Tuning a minibinder against YbeY

Our target is endoribonuclease YbeY, isoform X4, from jawed vertebrates, possibly just one domain of it: MSLVIRNLQKVIPLRRIPLRRRIEILQKILDVQQFDLGIICVSNRNIQLLNNTYRQKNVPTDVLSFPFHENLKAGELPQPNFQDEYNLGDVFLGVEYIYQQCQENGEDFYSILTVTAAHGLCHLLGYQHNTEAEWEQVKGCPYLS

Our starting design is a minibinder of 64 residues: DDDVVAASDDDDDSSAGWIRFRRILRRVLDEAIAAFDRRNPEDEAAIKREFKREILRIIAFYLR

Here is the predicted structure of the unmutated complex.
């Protein structure tokens, strides 16, 4: 298990220890600690370049996910045959974009970073809104009210 | 990596729906983190199962 957090931007002061702890708890909750995971924190300019290169959208965004394992179905963990395939891929966090949203909405930066990283991590695991069984389970969730 | 791209951006990030979703998921994650901070090794599996189910439900709800 190797969680790599890389901060490639200097626009927003970023404390990696609080972020690392929150991501580690997410990995435990989702039972994916056995896989490598990259969390890359970038500026608006860099995530805009990525967004344009891969999605043809020339604007900043909050997160882009680059899965190592393609075509995973939600609820299925990868079952690699080789040690170097124990990798979920990378989540690029637009921390400047997220910070600006937090300032506008009066929200806690590290809480929103965490929820955005959780969203990106679920995309690496194939959770893309495509299961009716998972949807039926949401009906009873007390947090949706 | 040029051959794999998944994106979570959408144009309704400023909408009431996205703001509500973010607030709900934040509360669930904050509660999960607090539960792990009080950690009891005998209870860890139950905590993981409870919050995994809730987090995935919320994400599936929003992404549909």
């Amino acid at each position: 298990m190797s969680l790599v957090i890389r901060n490639l931007q200097k626009v927003i002061p970023l404390r990696r220890i609080p972020l690392r702890r929150r991501i580690e708890i997410l990995q435990k909750i989702l039972d994916v600690q056995q896989f490598d995971l990259g969390i890359i924190c970038v500026s608006n300019r860099n995530i805009q370049l990525l967004n344009n290169t891969y999605r043809q959208k020339n604007v900043p965004t909050d997160v882009l996910s680059f899965p190592f394992h393609e075509n995973l179905k939600a609820g299925e963990l990868p079952q690699p045959n080789f040690q170097d395939e124990y990798n979920l891929g990378d989540v690029f966090l637009g921390v400047e974009y997220i910070y600006q949203q937090c300032q506008e909405n009066g929200e806690d930066f590290y809480s929103i970073l965490t929820v955005t990283a959780a969203h990106g991590l679920c995309h690496l695991l194939g959770y893309q809104h495509n299961t009716e069984a998972e949807w039926e389970q949401v009906k009873g969730c007390p947090y949706l009210s | 990596d040029d051959d794999v791209v998944a994106a979570s951006d959408d144009d309704d990030d400023s909408s009431a729906g996205w703001i509500r979703f973010r607030r709900i998921l934040r509360r669930v994650l904050d509660e999960a983190i607090a539960a792990f901070d009080r950690r009891n090794p005998e209870d860890e599996a139950a905590i993981k199962r409870e919050f995994k189910r809730e987090i995935l439900r919320i994400i599936a709800f929003y992404l549909r």

The site is largely helical. One target helix offers hydrophobic I25 and I29 among positively charged R21, R22 and K28. Another runs from S111 past V115 to H123, then gives way to a loop bearing Y127, Q128 and H129. The binder lays two helices across this surface, while its acidic N-terminal loop reaches toward target R55 and P67. Every structure and every change in binding here comes from computation, not experiment.

We begin with D2V+I33E+F61S, which is predicted to bind about as well as the starting design. Binder E33 keeps the isoleucine's packing against target R22 and I25 and adds a salt bridge to that arginine, while binder V2 finds target F66. But the serine gives up the phenylalanine's hold on target W135 and V138, and the pose shifts. Gains may offset losses, and we keep the starting design.

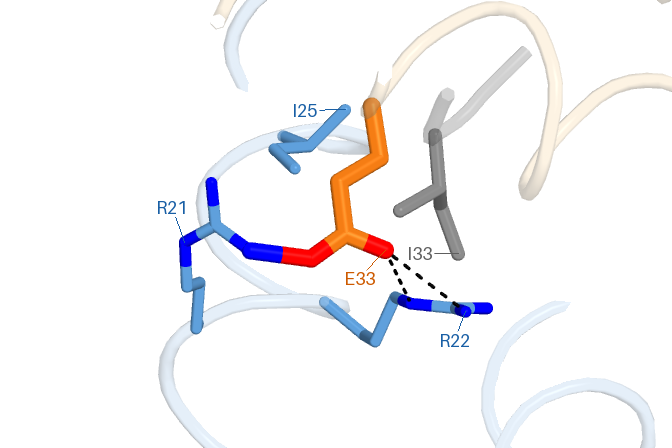
I33E beside target R21, R22 and I25, with the old side chain gray, the new one orange and target residues blue. Here and below, any dashes link polar atoms that lie close in one sampled model; some don't hold up in repeat predictions, and the text doesn't count them.

Given I33L+K48D, predicted binding drops. Binder K48 had formed a salt bridge with target D31, so an aspartate there could be repelled, and leucine may fit differently against target R22 and I25. No reliable pose emerges to check either idea.

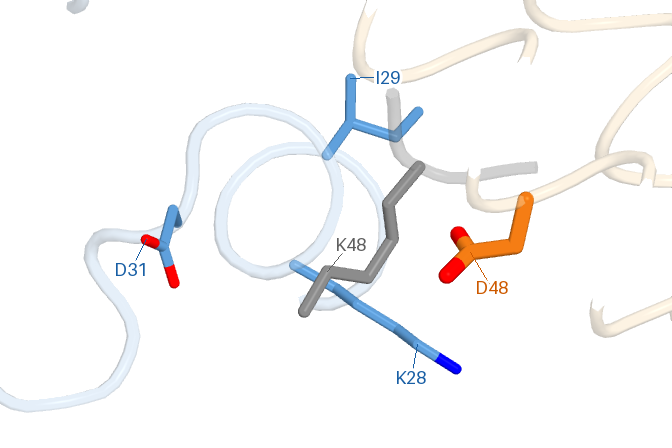
K48D with target K28, I29 and D31.

Introduced into this binder, V28M+F36Y+K48R is a setback for predicted binding. The original F36 lies against target I25, K28 and I29, where an added hydroxyl may be awkward to bury. The other mutations enlarge side chains facing target Y143 and D31, and without a dependable structure we cannot separate the effects.

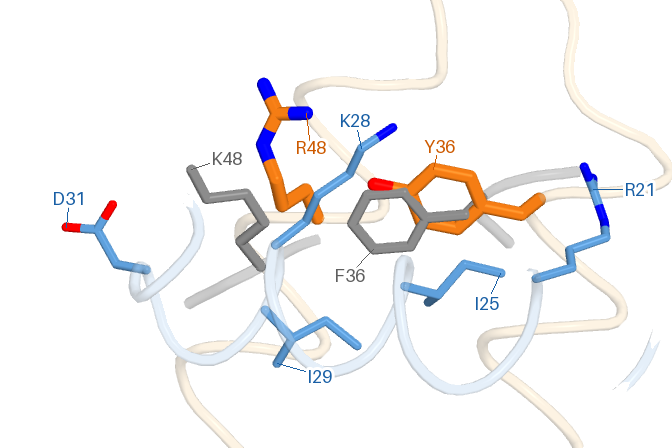
F36Y and K48R with target R21, I25, K28, I29 and D31.

The D37R+I59K variant is modelled as a weaker binder than the best design so far. Its placement is uncertain, but the old contacts suggest why. Arginine replaces an acid paired with target R21, and lysine brings a charge to a hydrophobic contact with target C122.

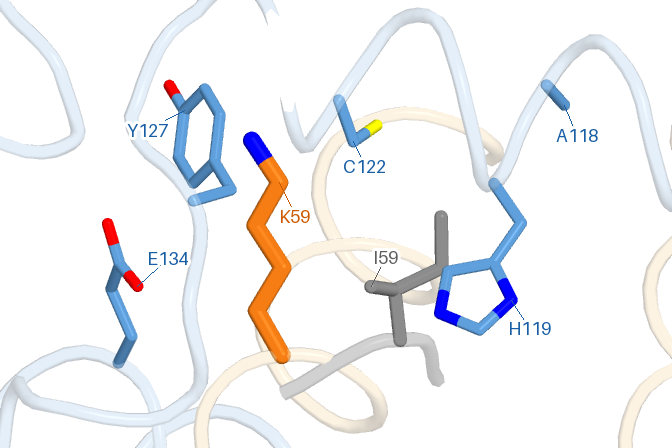
I59K laid onto the earlier pose, near target H119, C122 and Y127.

Introducing L25I+D30N+L56W is expected to lower binding. It reshapes the side chain on target V115, removes the charge paired with target R22, and puts a bulky ring where leucine met target L30 and Y127. Any of these could hurt, and the new contacts are unresolved.

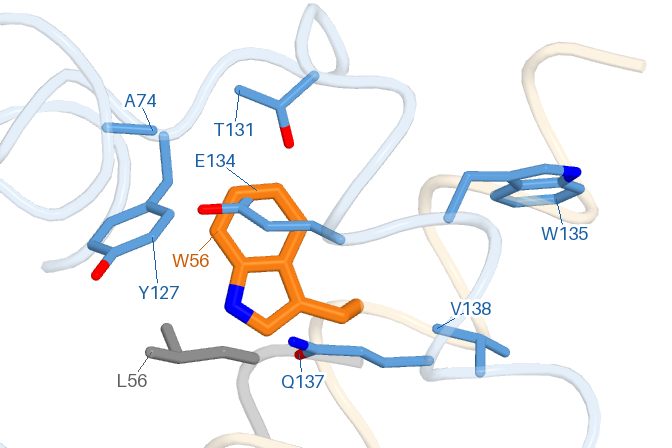
L56W laid onto the earlier pose, near target Y127, E134, W135 and V138.

As a variant of the best design so far, D13R+F36I+R39E is a weaker binder in the prediction, with no clear pose. Binder D13 had no lasting partner, and R39E should ease repulsion from target R21. That leaves suspicion on the loss of the aromatic ring covering target I25 and I29.

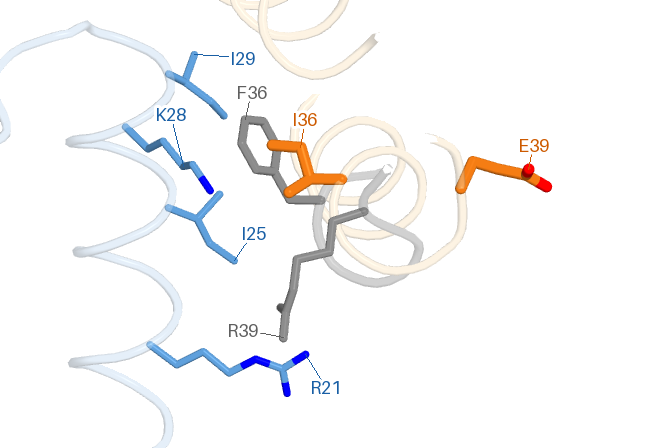
F36I and R39E with target R21, I25, K28 and I29.

With A6L+E44Q+E54D, computed binding falls. The original residues only graze the target, near its S65, K28 and Y143 respectively, and the variant cannot be placed reliably. These contacts do not explain the result.

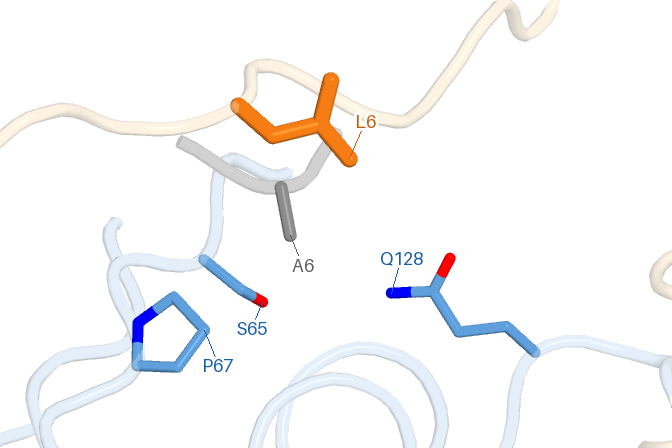
A6L laid onto the earlier pose, near target S65, P67 and Q128.

D1N+F51L+R53Q is a predicted setback for binding. Binder D1 and R53 had little or no contact, whereas binder F51 rested on target I29. The smaller leucine may cover that residue less well, though we have no trustworthy pose to show it.

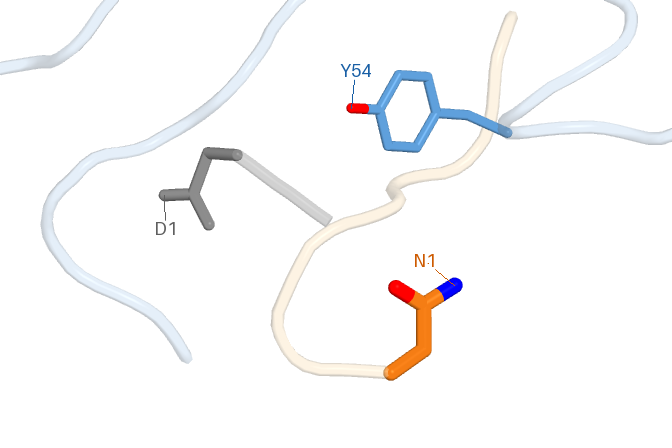
D1N laid onto the earlier pose, near target Y54.

The W18F+L29K variant is predicted to bind more weakly than the best design so far. Binder W18 only brushed the target, but binder L29 sat against target T114 and V115. The new arrangement is uncertain, but burying a lysine's charge there would plausibly be costly.

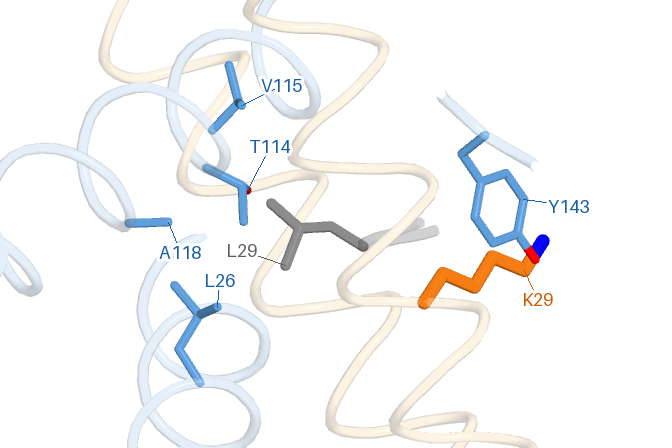
L29K laid onto the earlier pose, near target L26, T114, V115 and A118.

Introducing F61M+L63I leaves predicted binding essentially intact. The methionine lets go of target W135 and V138, and the isoleucine keeps target H129 but loses H119. Binder Y62 takes up the contact with that histidine, perhaps compensating. We do not keep these mutations.

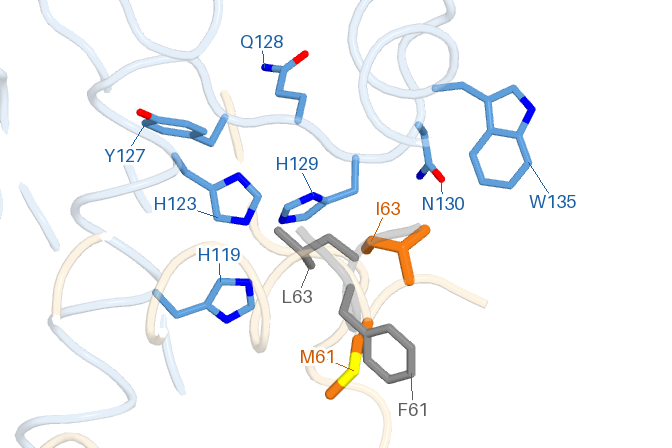
L63I and F61M with target H119, H129 and W135.

As a variant of the best design so far, L29S+A60V is computed to be a weaker binder, and its pose is unsettled. Serine is small and polar, so it probably cannot replace leucine's packing on target T114 and V115. Valine also adds bulk where alanine skimmed target H129, E134 and W135.

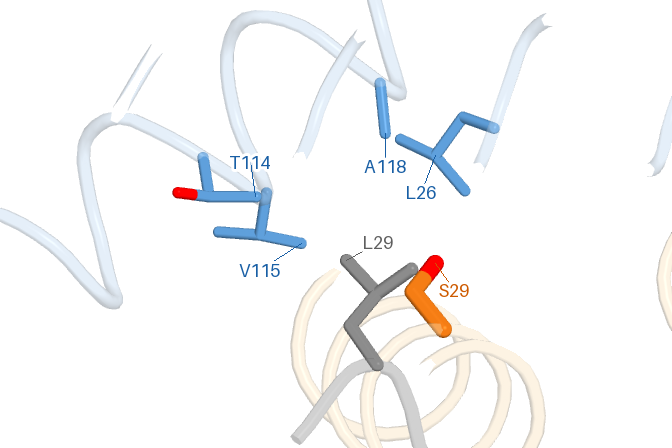
L29S with target L26, T114, V115 and A118.

Given R39E+E44K+R57N, modelled binding drops. Reversing binder R39 should suit target R21, but E44K puts a positive charge near target K28, and R57N shortens a side chain that lay on target Q137 and V138. Those costs may dominate, though no firm pose confirms it.

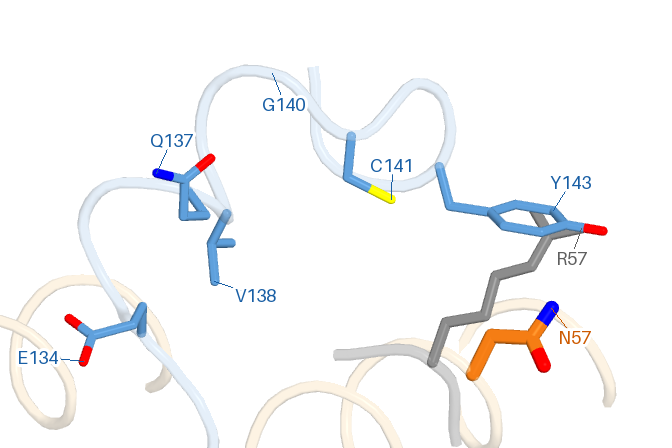
R57N with target E134, Q137, V138 and Y143.

Introduced into what is still our starting design, K48I+F61K is a large improvement for predicted binding. Binder I48 keeps the packing on target K28 while giving up target I29 and the salt bridge to target D31. Binder position 61 moves from target W135 and V138 to L144. The pose shifts, bringing binder S8, D9 and W18 against target H123, R55 and H129 respectively, although binder L56 and L63 lose target Y127 and H119.

The benefit may come from this reseating, or from removing a positive charge beside target K28. We cannot credit either mutation alone, and both go forward in the best design so far.

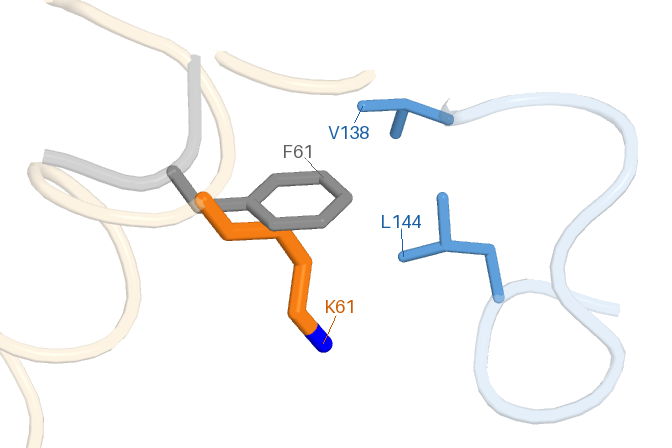
F61K near target V138 and L144, with the old binder laid onto the new pose.

The A6Y+S15N+D37N variant is hardly different from this new best in predicted binding. Where alanine had no stable contact, binder Y6 makes a backbone hydrogen bond with target S65, lies against target P67, H123 and Q128, and hydrogen bonds to that glutamine. Neither asparagine makes much contact. The pose shifts and other loop contacts are exchanged, which may cancel the gain. We leave these mutations behind.

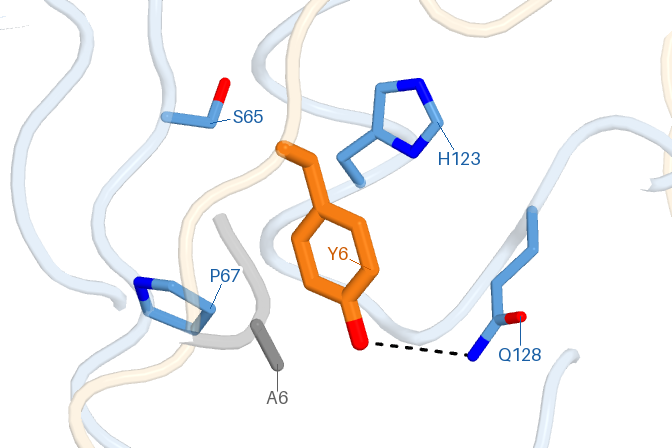
A6Y near target S65, P67, H123 and Q128, with the old binder laid onto the new pose.

Introducing L29F+D37N is predicted to lower binding sharply. Binder F29 keeps target T114, loses V115 and reaches across to target R22, I25, L26 and I29. Binder N37 gains a hydrogen bond to target R21. Since D37N just appeared in a neutral design, the ring is the likelier cause, perhaps because it is too large. Touching more residues need not mean fitting better.

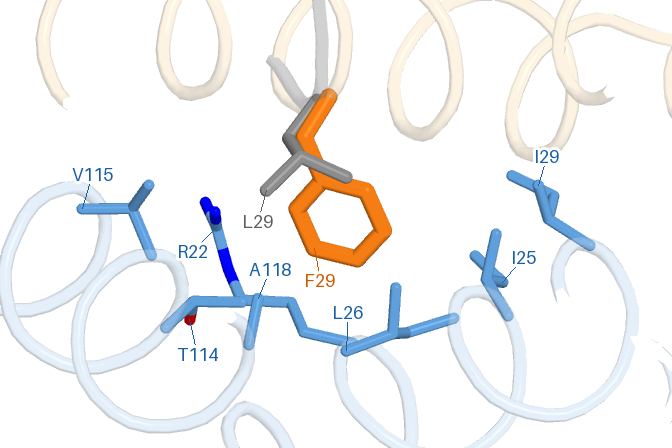
L29F with target R22, I25, L26, I29, T114 and V115.

As a variant of the best design so far, L29K+L63F is modelled as a far weaker binder, with no dependable pose. Lysine again replaces the leucine on target T114 and V115. Phenylalanine may also crowd target C122, Y127 and Q128, where binder L63 now sits.

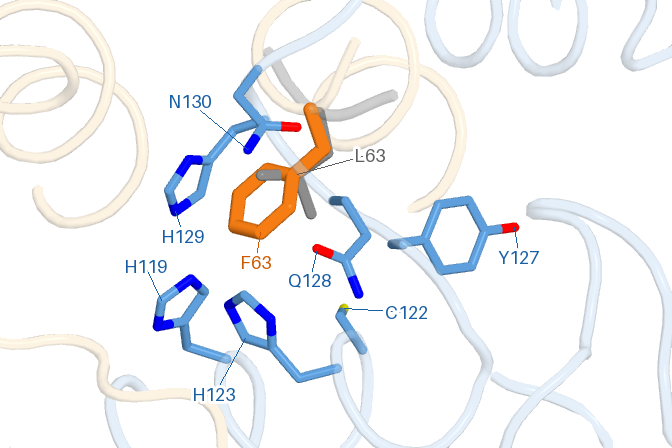
L63F with target C122, Y127, Q128 and H129.

Given S14G+W18V+D30E, predicted binding rises. Binder E30 keeps the aspartate's hydrogen bond to target S111, adds packing there, and forms a salt bridge with target R22, so its extra methylene may let it reach both partners. Binder V18 holds target H129 but releases H119, which gains a hydrogen bond from the binder's own R22. Binder position 14 has no persistent contact before or after, and binder Y62 loses a backbone hydrogen bond to target N130. The credit belongs to the set, and all three mutations go forward.

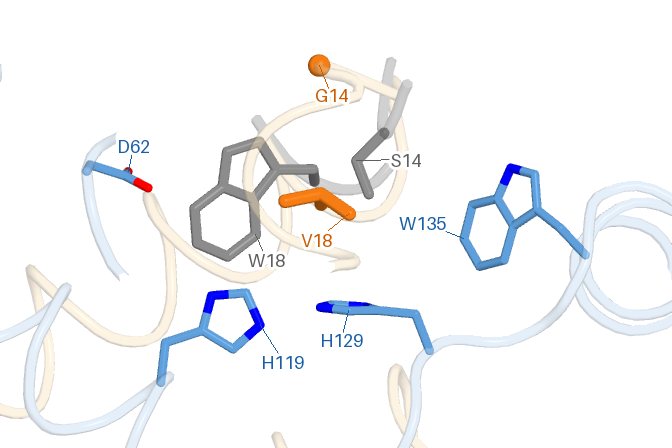
W18V and S14G with target D62, H119, H129 and W135.

Added to this binder, A7S+D37N is a roughly neutral change for computed binding. Binder position 7 trades target F66 for H123 and a backbone hydrogen bond with target S65, and its loop neighbors pick up target T61 and K57. The asparagine loses the salt bridge to target R21, perhaps balancing those gains. Neither mutation is kept.

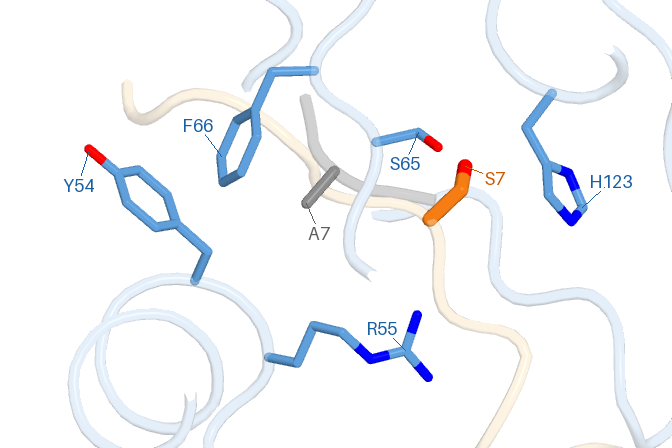
A7S with target R55, S65, F66 and H123.

The V4N+L25I+Y62I variant is predicted to be a far weaker binder than the best design so far. Binder V4 had no regular partner and binder Y62 only skirted target H129 and N130, while binder L25 pressed on target V115. Isoleucine branches closer to the backbone and may spoil that fit, but the pose is too uncertain to tell.

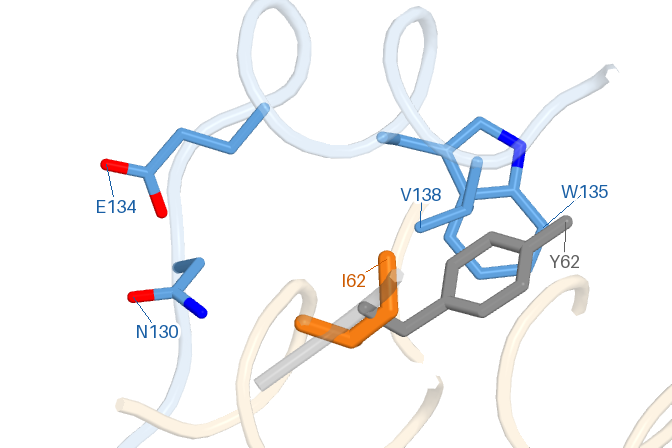
Y62I with target N130, E134, W135 and V138.

The best design overall thus carries S14G+W18V+D30E+K48I+F61K. It is predicted to bind far better than the start, with a confidently modelled interface, and its sequence is: DDDVVAASDDDDDGSAGVIRFRRILRRVLEEAIAAFDRRNPEDEAAIIREFKREILRIIAKYLR

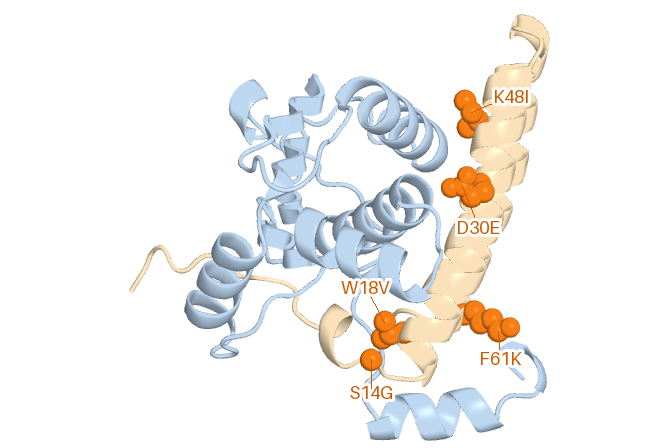
The final complex, with the target pale blue, the binder pale orange and the side chains that differ from the start as orange spheres.

So what does this target want? Mutations always came in groups, so the lessons for single positions are inferences. The predictions favor a hydrophobic center of the right shape: binder L25 and L29 on target V115, binder F36, F51 and I55 around target I29, and binder I59 and L63 on target C122 and Y127. Leucine at binder position 29 has the most support, since every design making it charged, small and polar, or aromatic fares worse.

Around that center, they favor acids facing the target's arginines, with binder E30 reaching target R22 and S111, and binder D37, apparently less essential, meeting target R21. They also favor isoleucine at binder position 48 together with lysine at 61, where an aromatic ring seems dispensable, and valine at 18 in company with G14 and E30.

They argue against putting charge into the hydrophobic contacts, adding positive residues opposite target R21 or K28, and reshaping binder L25 or F36. Extra contacts from the binder's N-terminal loop are no guarantee of stronger predicted binding, so the fit of the helices is the thing to protect.